# Fitting a minibinder to a phosphopantetheine-binding protein

The starting design is a helical, 91-residue minibinder resting against a mostly helical surface of its target, a phosphopantetheine-binding protein from Paenibacillus larvae.

Target sequence: MHRDVKERIAHVIASNLDNPDVTINDDTRLEDLGIQSVKFIKIMVEIEAEFGIDIGYEELFIENENFSNLASITLFVQKKMQAVSESIS

Starting binder: PTLADLAAANAAAETAEEFEAIIEELGRRISKRNMRRLKRMLMELDEGDPEEERRVHAAIQYYKTAIQIQASAKEKLRRVRLGLPADPNNQ

The two are predicted to dock like this:
């Protein structure tokens, strides 16, 4: 069985929470989970490693709207995975 | 120069050559090698070590600032190359 990209992302986020009992749904905002700048960047770096994608530092440090909730992060990651597929020969 | 010095230089600069120099200097600081090192610091961060947390916070803020200054300089360079004022508020 192939794990859903969203499910894998939710697992990475949950593993970084102080309180792992919190439920993470599509519309769950990372801000509402108490995730601060450092933890957020750490989560995104772990996602980069998990999926083998390259998140540019400008995207990582400047653009926040792509990363506001689980759904938007999932779409961002899927888009990056498609770009990696096109780059690999 | 400090990031404050580079921010001031970006605010005062008017020529493509000046913006190119600012962009190049910041590119050396936010190089792929340095970003990989920062990413490793984040992956290895020991939760509950306040000194390490402060160091990582400072590094994040430093690179965030550097990237913001570089983005500004890139936009100003684009404008100057089109014959526009670098700062939209200049005449």
């Amino acid at each position: 069985m192939h794990r859903d990209v969203k499910e894998r992302i939710a697992h990475v986020i949950a593993s970084n929470l102080d309180n792992p009992d919190v439920t993470i749904n599509d519309d769950t905002r990372l801000e509402d989970l108490g995730i601060q700048s450092v933890k957020f960047i750490k989560i995104m770096v772990e996602i980069e490693a998990e999926f083998g994608i390259d998140i540019g530092y400008e995207e990582l440090f400047i653009e926040n709207e792509n990363f506001s909730n689980l759904a938007s992060i999932t779409l961002f990651v899927q888009k990056k995975m498609q770009a990696v597929s096109e780059s690999i020969s | 120069p400090t990031l404050a010095d580079l921010a001031a230089a970006n605010a005062a600069a008017e020529t493509a050559e000046e913006f190119e120099a600012i962009i190049e200097e910041l590119g050396r600081r936010i190089s792929k090698r340095n970003m990989r090192r920062l990413k490793r610091m984040l992956m290895e961060l020991d939760e509950g070590d306040p000194e390490e947390e402060r160091r990582v916070h400072a590094a994040i803020q430093y690179y965030k600032t550097a990237i913001q200054i570089q983005a500004s300089a890139k936009e100003k360079l684009r404008r100057v190359r089109l014959g526009l004022p670098a700062d939209p508020n200049n005449q």

Binder residues I30, M35, L38, I60, K64 and I67 cover a patch around the target's aromatic Y57 and F61. Nearby, binder L42, M43 and H57 meet the target helix bearing V38, K42 and V45. Binder K39 and K74 form salt bridges with target E48 and E58, respectively.

All structures and binding outcomes here are computed predictions, not measurements. Each trial makes a replacement in the reference, the best design so far.

## Trial 1: H57E

Problem: Binder H57, in helix 4, touches target V38. Is binding lost with H57E?

Solution: No, predicted binding is preserved, and the reference stays. Glutamate still touches V38, suggesting that this contact needs no ring.

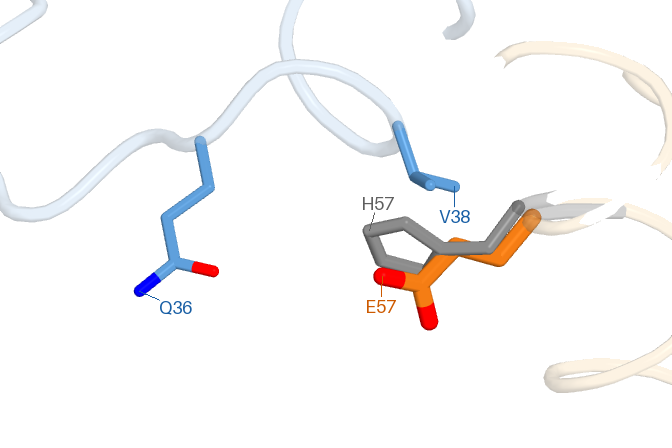
H57E, with the old side chain gray, the new one orange, and target Q36 and V38 blue. Dashes in these pictures mark polar contacts in a single prediction; the discussion ignores those that don't recur across predictions.

## Trial 2: I60W

Problem: Binder I60, in helix 4, rests on target V38 and F61. Would the design bind better or worse after I60W?

Solution: Worse, by prediction, so I60 stays. The tryptophan cannot be placed reliably; its large ring may not fit here.

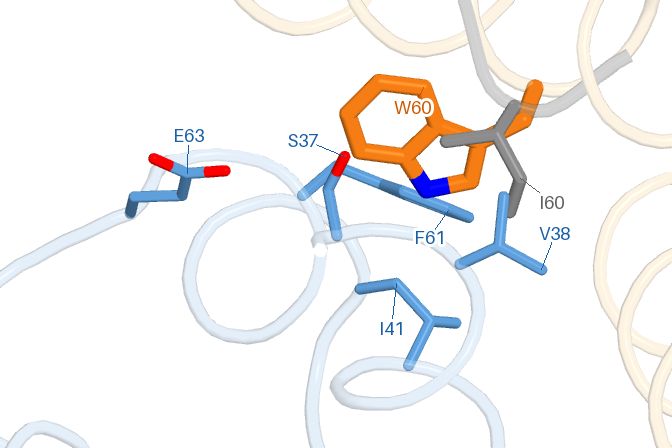
I60W beside target V38, I41 and F61.

## Trial 3: I30L

Problem: Binder I30, in helix 2, lies against target Y57. Does I30L leave the target bound more firmly?

Solution: No, about as firmly in the model, and the reference stands. Leucine keeps the Y57 contact, plausibly offering a similar nonpolar surface.

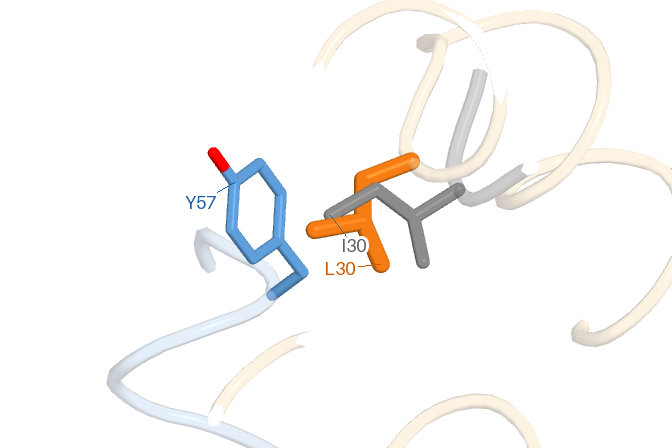
I30L beside target Y57.

## Trial 4: K64R

Problem: Binder K64, in helix 4, leans on target F61. Gain, loss or no change from K64R?

Solution: No change is predicted, so K64 remains. Arginine also meets F61, and either long side chain can probably lie along the ring.

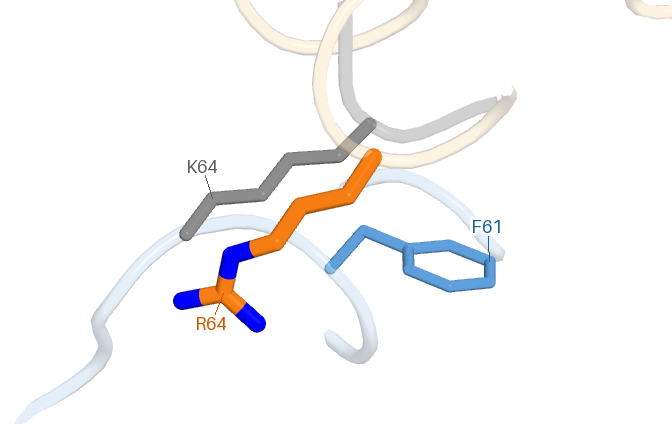
K64R next to target F61.

## Trial 5: L42V

Problem: Binder L42, in helix 3, contacts target K42. With L42V, is binding increased, decreased or unchanged?

Solution: Increased, by prediction, and L42V enters the reference. Valine touches target V38, I41 and K42, while binder M43 gains contact with K42. The shorter, branched side chain may let the helices settle together.

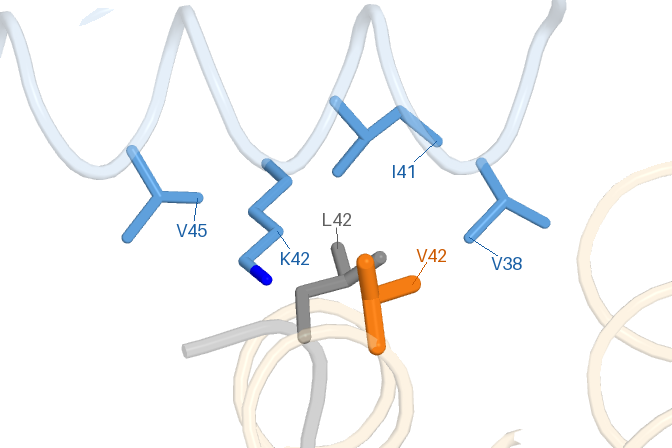
L42V among target V38, I41, K42 and V45.

## Trial 6: K39I

Problem: Binder K39, in helix 3, touches target V45, pairs with E48 and hydrogen-bonds to the backbone of I55. Does K39I compromise binding?

Solution: No, modelled binding is intact, though K39 is retained. Isoleucine meets target V45 and Y57; binder L45 reaches target V38, and binder I67 leaves Y57. Nonpolar packing may offset the lost polar bonds.

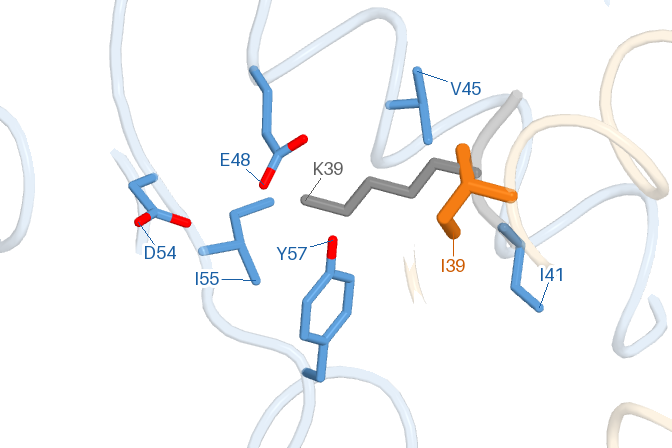
K39I with target V45, E48, I55 and Y57.

## Trial 7: I67W

Problem: Binder I67, in helix 4, sits against target Y57, F61 and I62. Is binding lost with I67W?

Solution: No, a gain is predicted, making this the reference. Tryptophan keeps those partners and adds target E58, which loses its salt bridge to binder K74. Binder S31 and M35 gain backbone hydrogen bonds with Y57, and M35 reaches target L60. The broad ring may suit this aromatic patch.

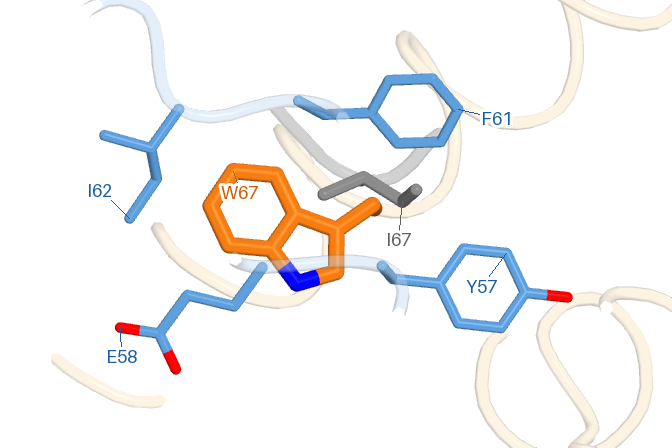
I67W against target Y57, E58, F61 and I62.

## Trial 8: I60V

Problem: Binder I60 now touches target S37, V38 and I41. Would binding be better or worse after I60V?

Solution: Neither, it is expected to be similar, so I60 stays. Valine retains only I41. Target V38 also loses binder V42 but gains binder V56, which may compensate.

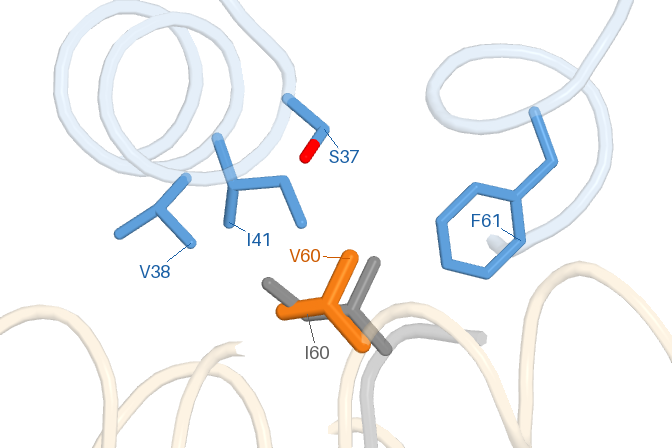
I60V near target S37, V38 and I41.

## Trial 9: I30K

Problem: Binder I30 offers target Y57 a nonpolar surface. Is the target held more firmly with I30K?

Solution: No, far less firmly in the prediction, and the reference holds. Lysine still touches Y57, but the backbone hydrogen bonds with Y57 shift from binder S31 and M35 to Y63 and W67. Binder M35 leaves target L60, while binder L38 meets target F61. A charge probably unsettles this nonpolar cluster.

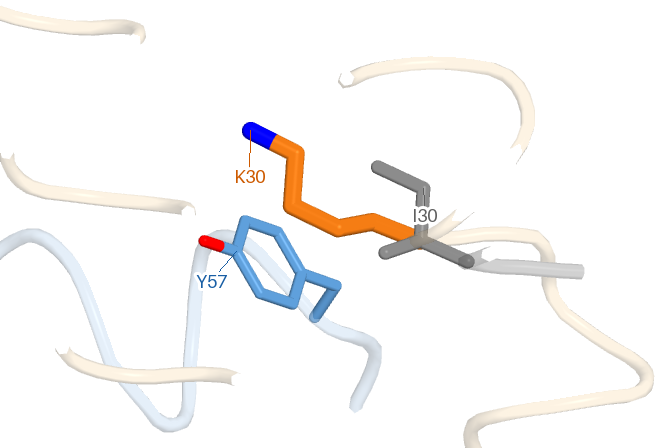
I30K beside target Y57.

## Trial 10: M43E

Problem: Binder M43, in helix 3, lies across target K42 and V45. Gain, loss or no change from M43E?

Solution: A predicted loss, so M43 stays. Glutamate only grazes V45 and forms no salt bridge with K42. The site seems to prefer methionine's flexible, nonpolar chain.

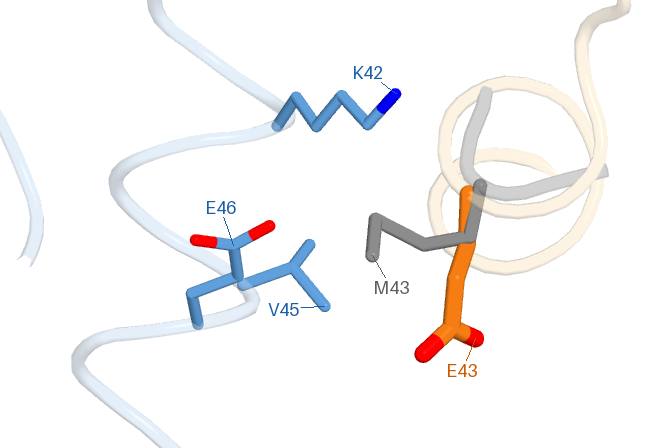
M43E facing target K42, V45 and E46.

## Trial 11: S31W

Problem: Binder S31, in a loop, shares a backbone hydrogen bond with target Y57. Does S31W leave binding increased, decreased or unchanged?

Solution: Sharply decreased in the model, so serine remains. Tryptophan merely brushes Y57, and the hydrogen bond disappears. Binder I30 and Y63 also lose Y57, and binder M35 loses target L60. The loop probably cannot accommodate such bulk.

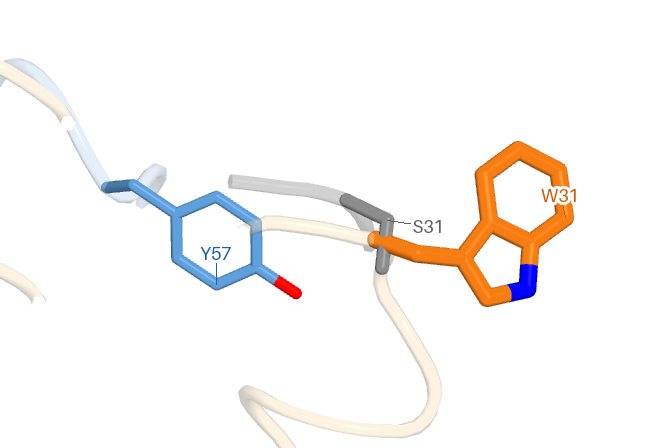
S31W near target Y57.

## Trial 12: I30L

Problem: Binder I30 still contacts target Y57, in a reference now carrying V42 and W67. Does I30L compromise binding here?

Solution: It doesn't; it strengthens predicted binding and joins the reference. Leucine simply touches Y57, so the contacts do not explain the gain. Since this replacement is neutral in trial 3, its value apparently depends on its surroundings.

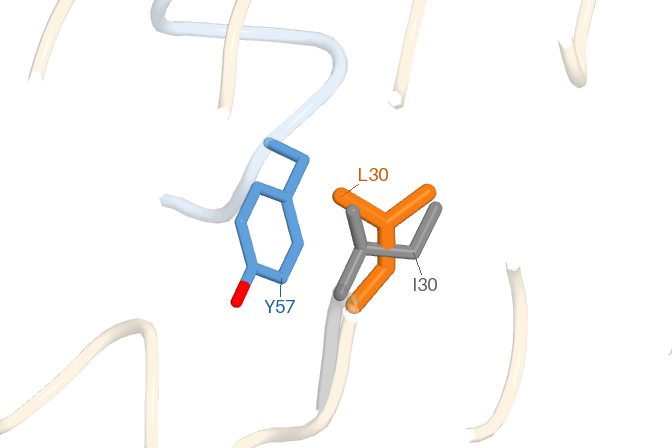
I30L against target Y57.

## Trial 13: W67A

Problem: Binder W67 spans target Y57, E58, F61 and I62. Is binding lost with W67A?

Solution: No, computed binding improves, and A67 is carried forward. Alanine keeps all but E58. Binder L38, K39 and Q68 gain contacts with target F61, E48 and I62, respectively, while the S31 and M35 contacts that the binder gains in trial 7 vanish. A tiny side chain may let its neighbours approach the target.

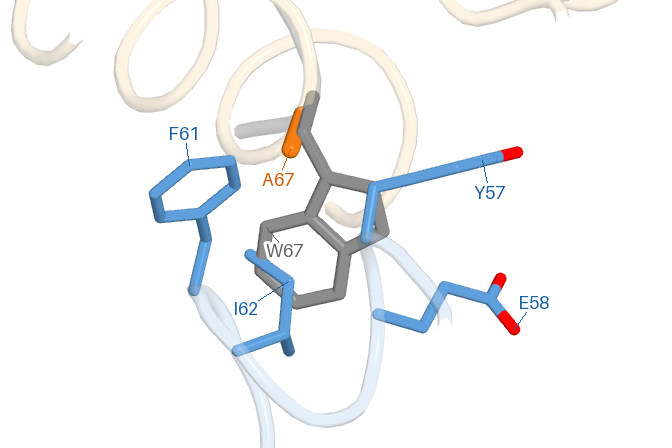
W67A among target Y57, E58, F61 and I62.

## Trial 14: A67M

Problem: Binder A67 nestles against target Y57, F61 and I62. Would the design bind better or worse after A67M?

Solution: Worse, the model indicates, so alanine stays. Methionine adds target E58, binder S31 and M35 regain their backbone bonds, and binder I60 reaches F61. However, binder Y63 loses F61, and binder Q70 loses its packing and hydrogen bond with Y57. These losses may outweigh the additions.

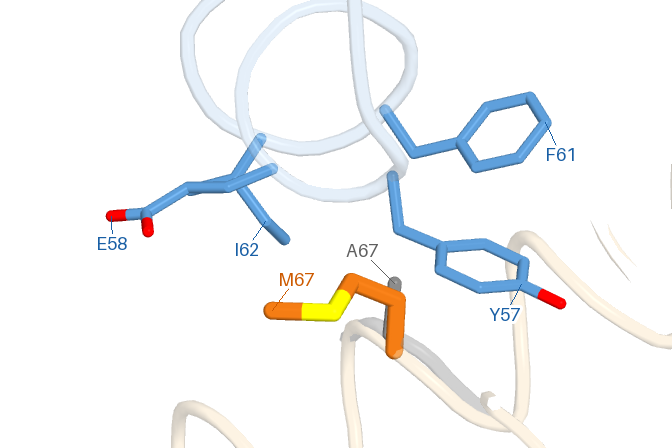
A67M with target Y57, E58, F61 and I62.

## Trial 15: A67L

Problem: Binder A67 meets target Y57, F61 and I62 with just a methyl side chain. Does A67L hold the target more firmly?

Solution: No, far less firmly by prediction, and A67 remains. Leucine adds target E58 and restores the same backbone bonds, but binder Y63 and Q68 lose packing and Q70 loses its hydrogen bond. Because tryptophan outranks isoleucine here, shape probably matters as well as size.

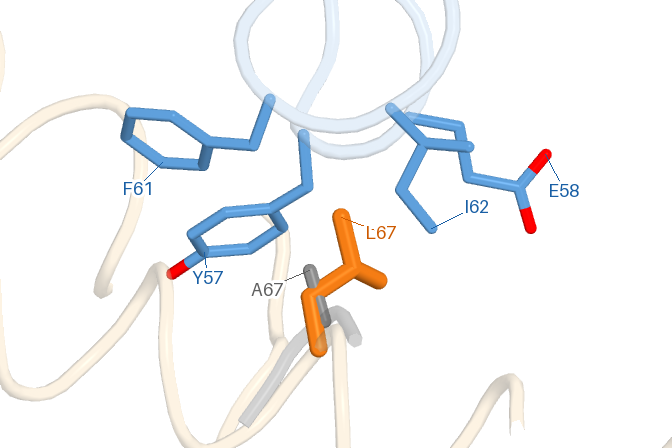
A67L beside target Y57, E58, F61 and I62.

## Trial 16: E53Y

Problem: Binder E53, in helix 4, has no lasting contact with the target. Gain, loss or no change from E53Y?

Solution: No change is computed, and the reference stands. Tyrosine reaches target V38 while binder I60 loses target S37, possibly an even trade.

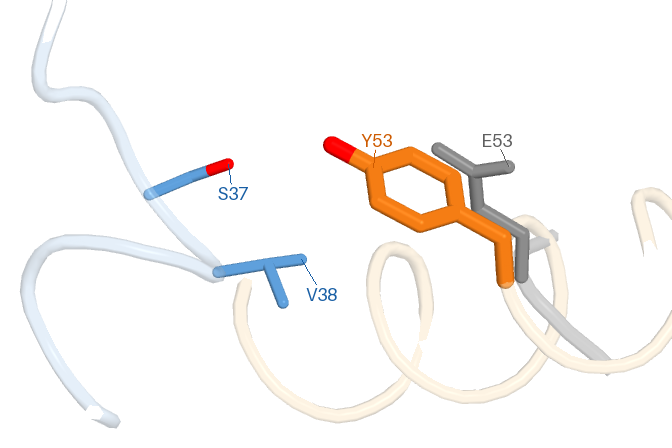
E53Y near target S37 and V38.

## What the target wants

The best design combines L42V+I30L+I67A and is predicted to bind far better than the start, with a confidently modelled interface.

Final binder: PTLADLAAANAAAETAEEFEAIIEELGRRLSKRNMRRLKRMVMELDEGDPEEERRVHAAIQYYKTAAQIQASAKEKLRRVRLGLPADPNNQ

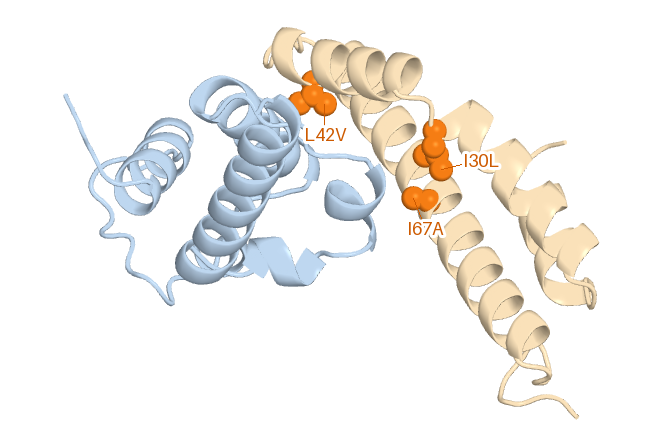
The final complex, with the target pale blue, the binder pale orange and the side chains that differ from the start as orange spheres.

Around target Y57, F61 and I62, the predictions favor leucine at binder position 30, serine at 31 and alanine at 67. Binder M35, L38, Y63, Q68, Q70 and A71 complete this surface, with either lysine or arginine at 64.

Along target V38, I41, K42 and V45, they favor moderately sized nonpolar binder residues: valine at 42, methionine at 43, and isoleucine or valine at 60. Binder K39 pairs with target E48 and D54, and binder K74 with target E58, although isoleucine is tolerated at 39. Binder positions 53 and 57 are indifferent to the replacements tried.

The predictions disfavor lysine at binder position 30, glutamate at 43, tryptophan at 31 or 60, and methionine or leucine in place of A67. Overall, they favor side chains that let their neighbours fit the target, even when a larger one would touch more of it.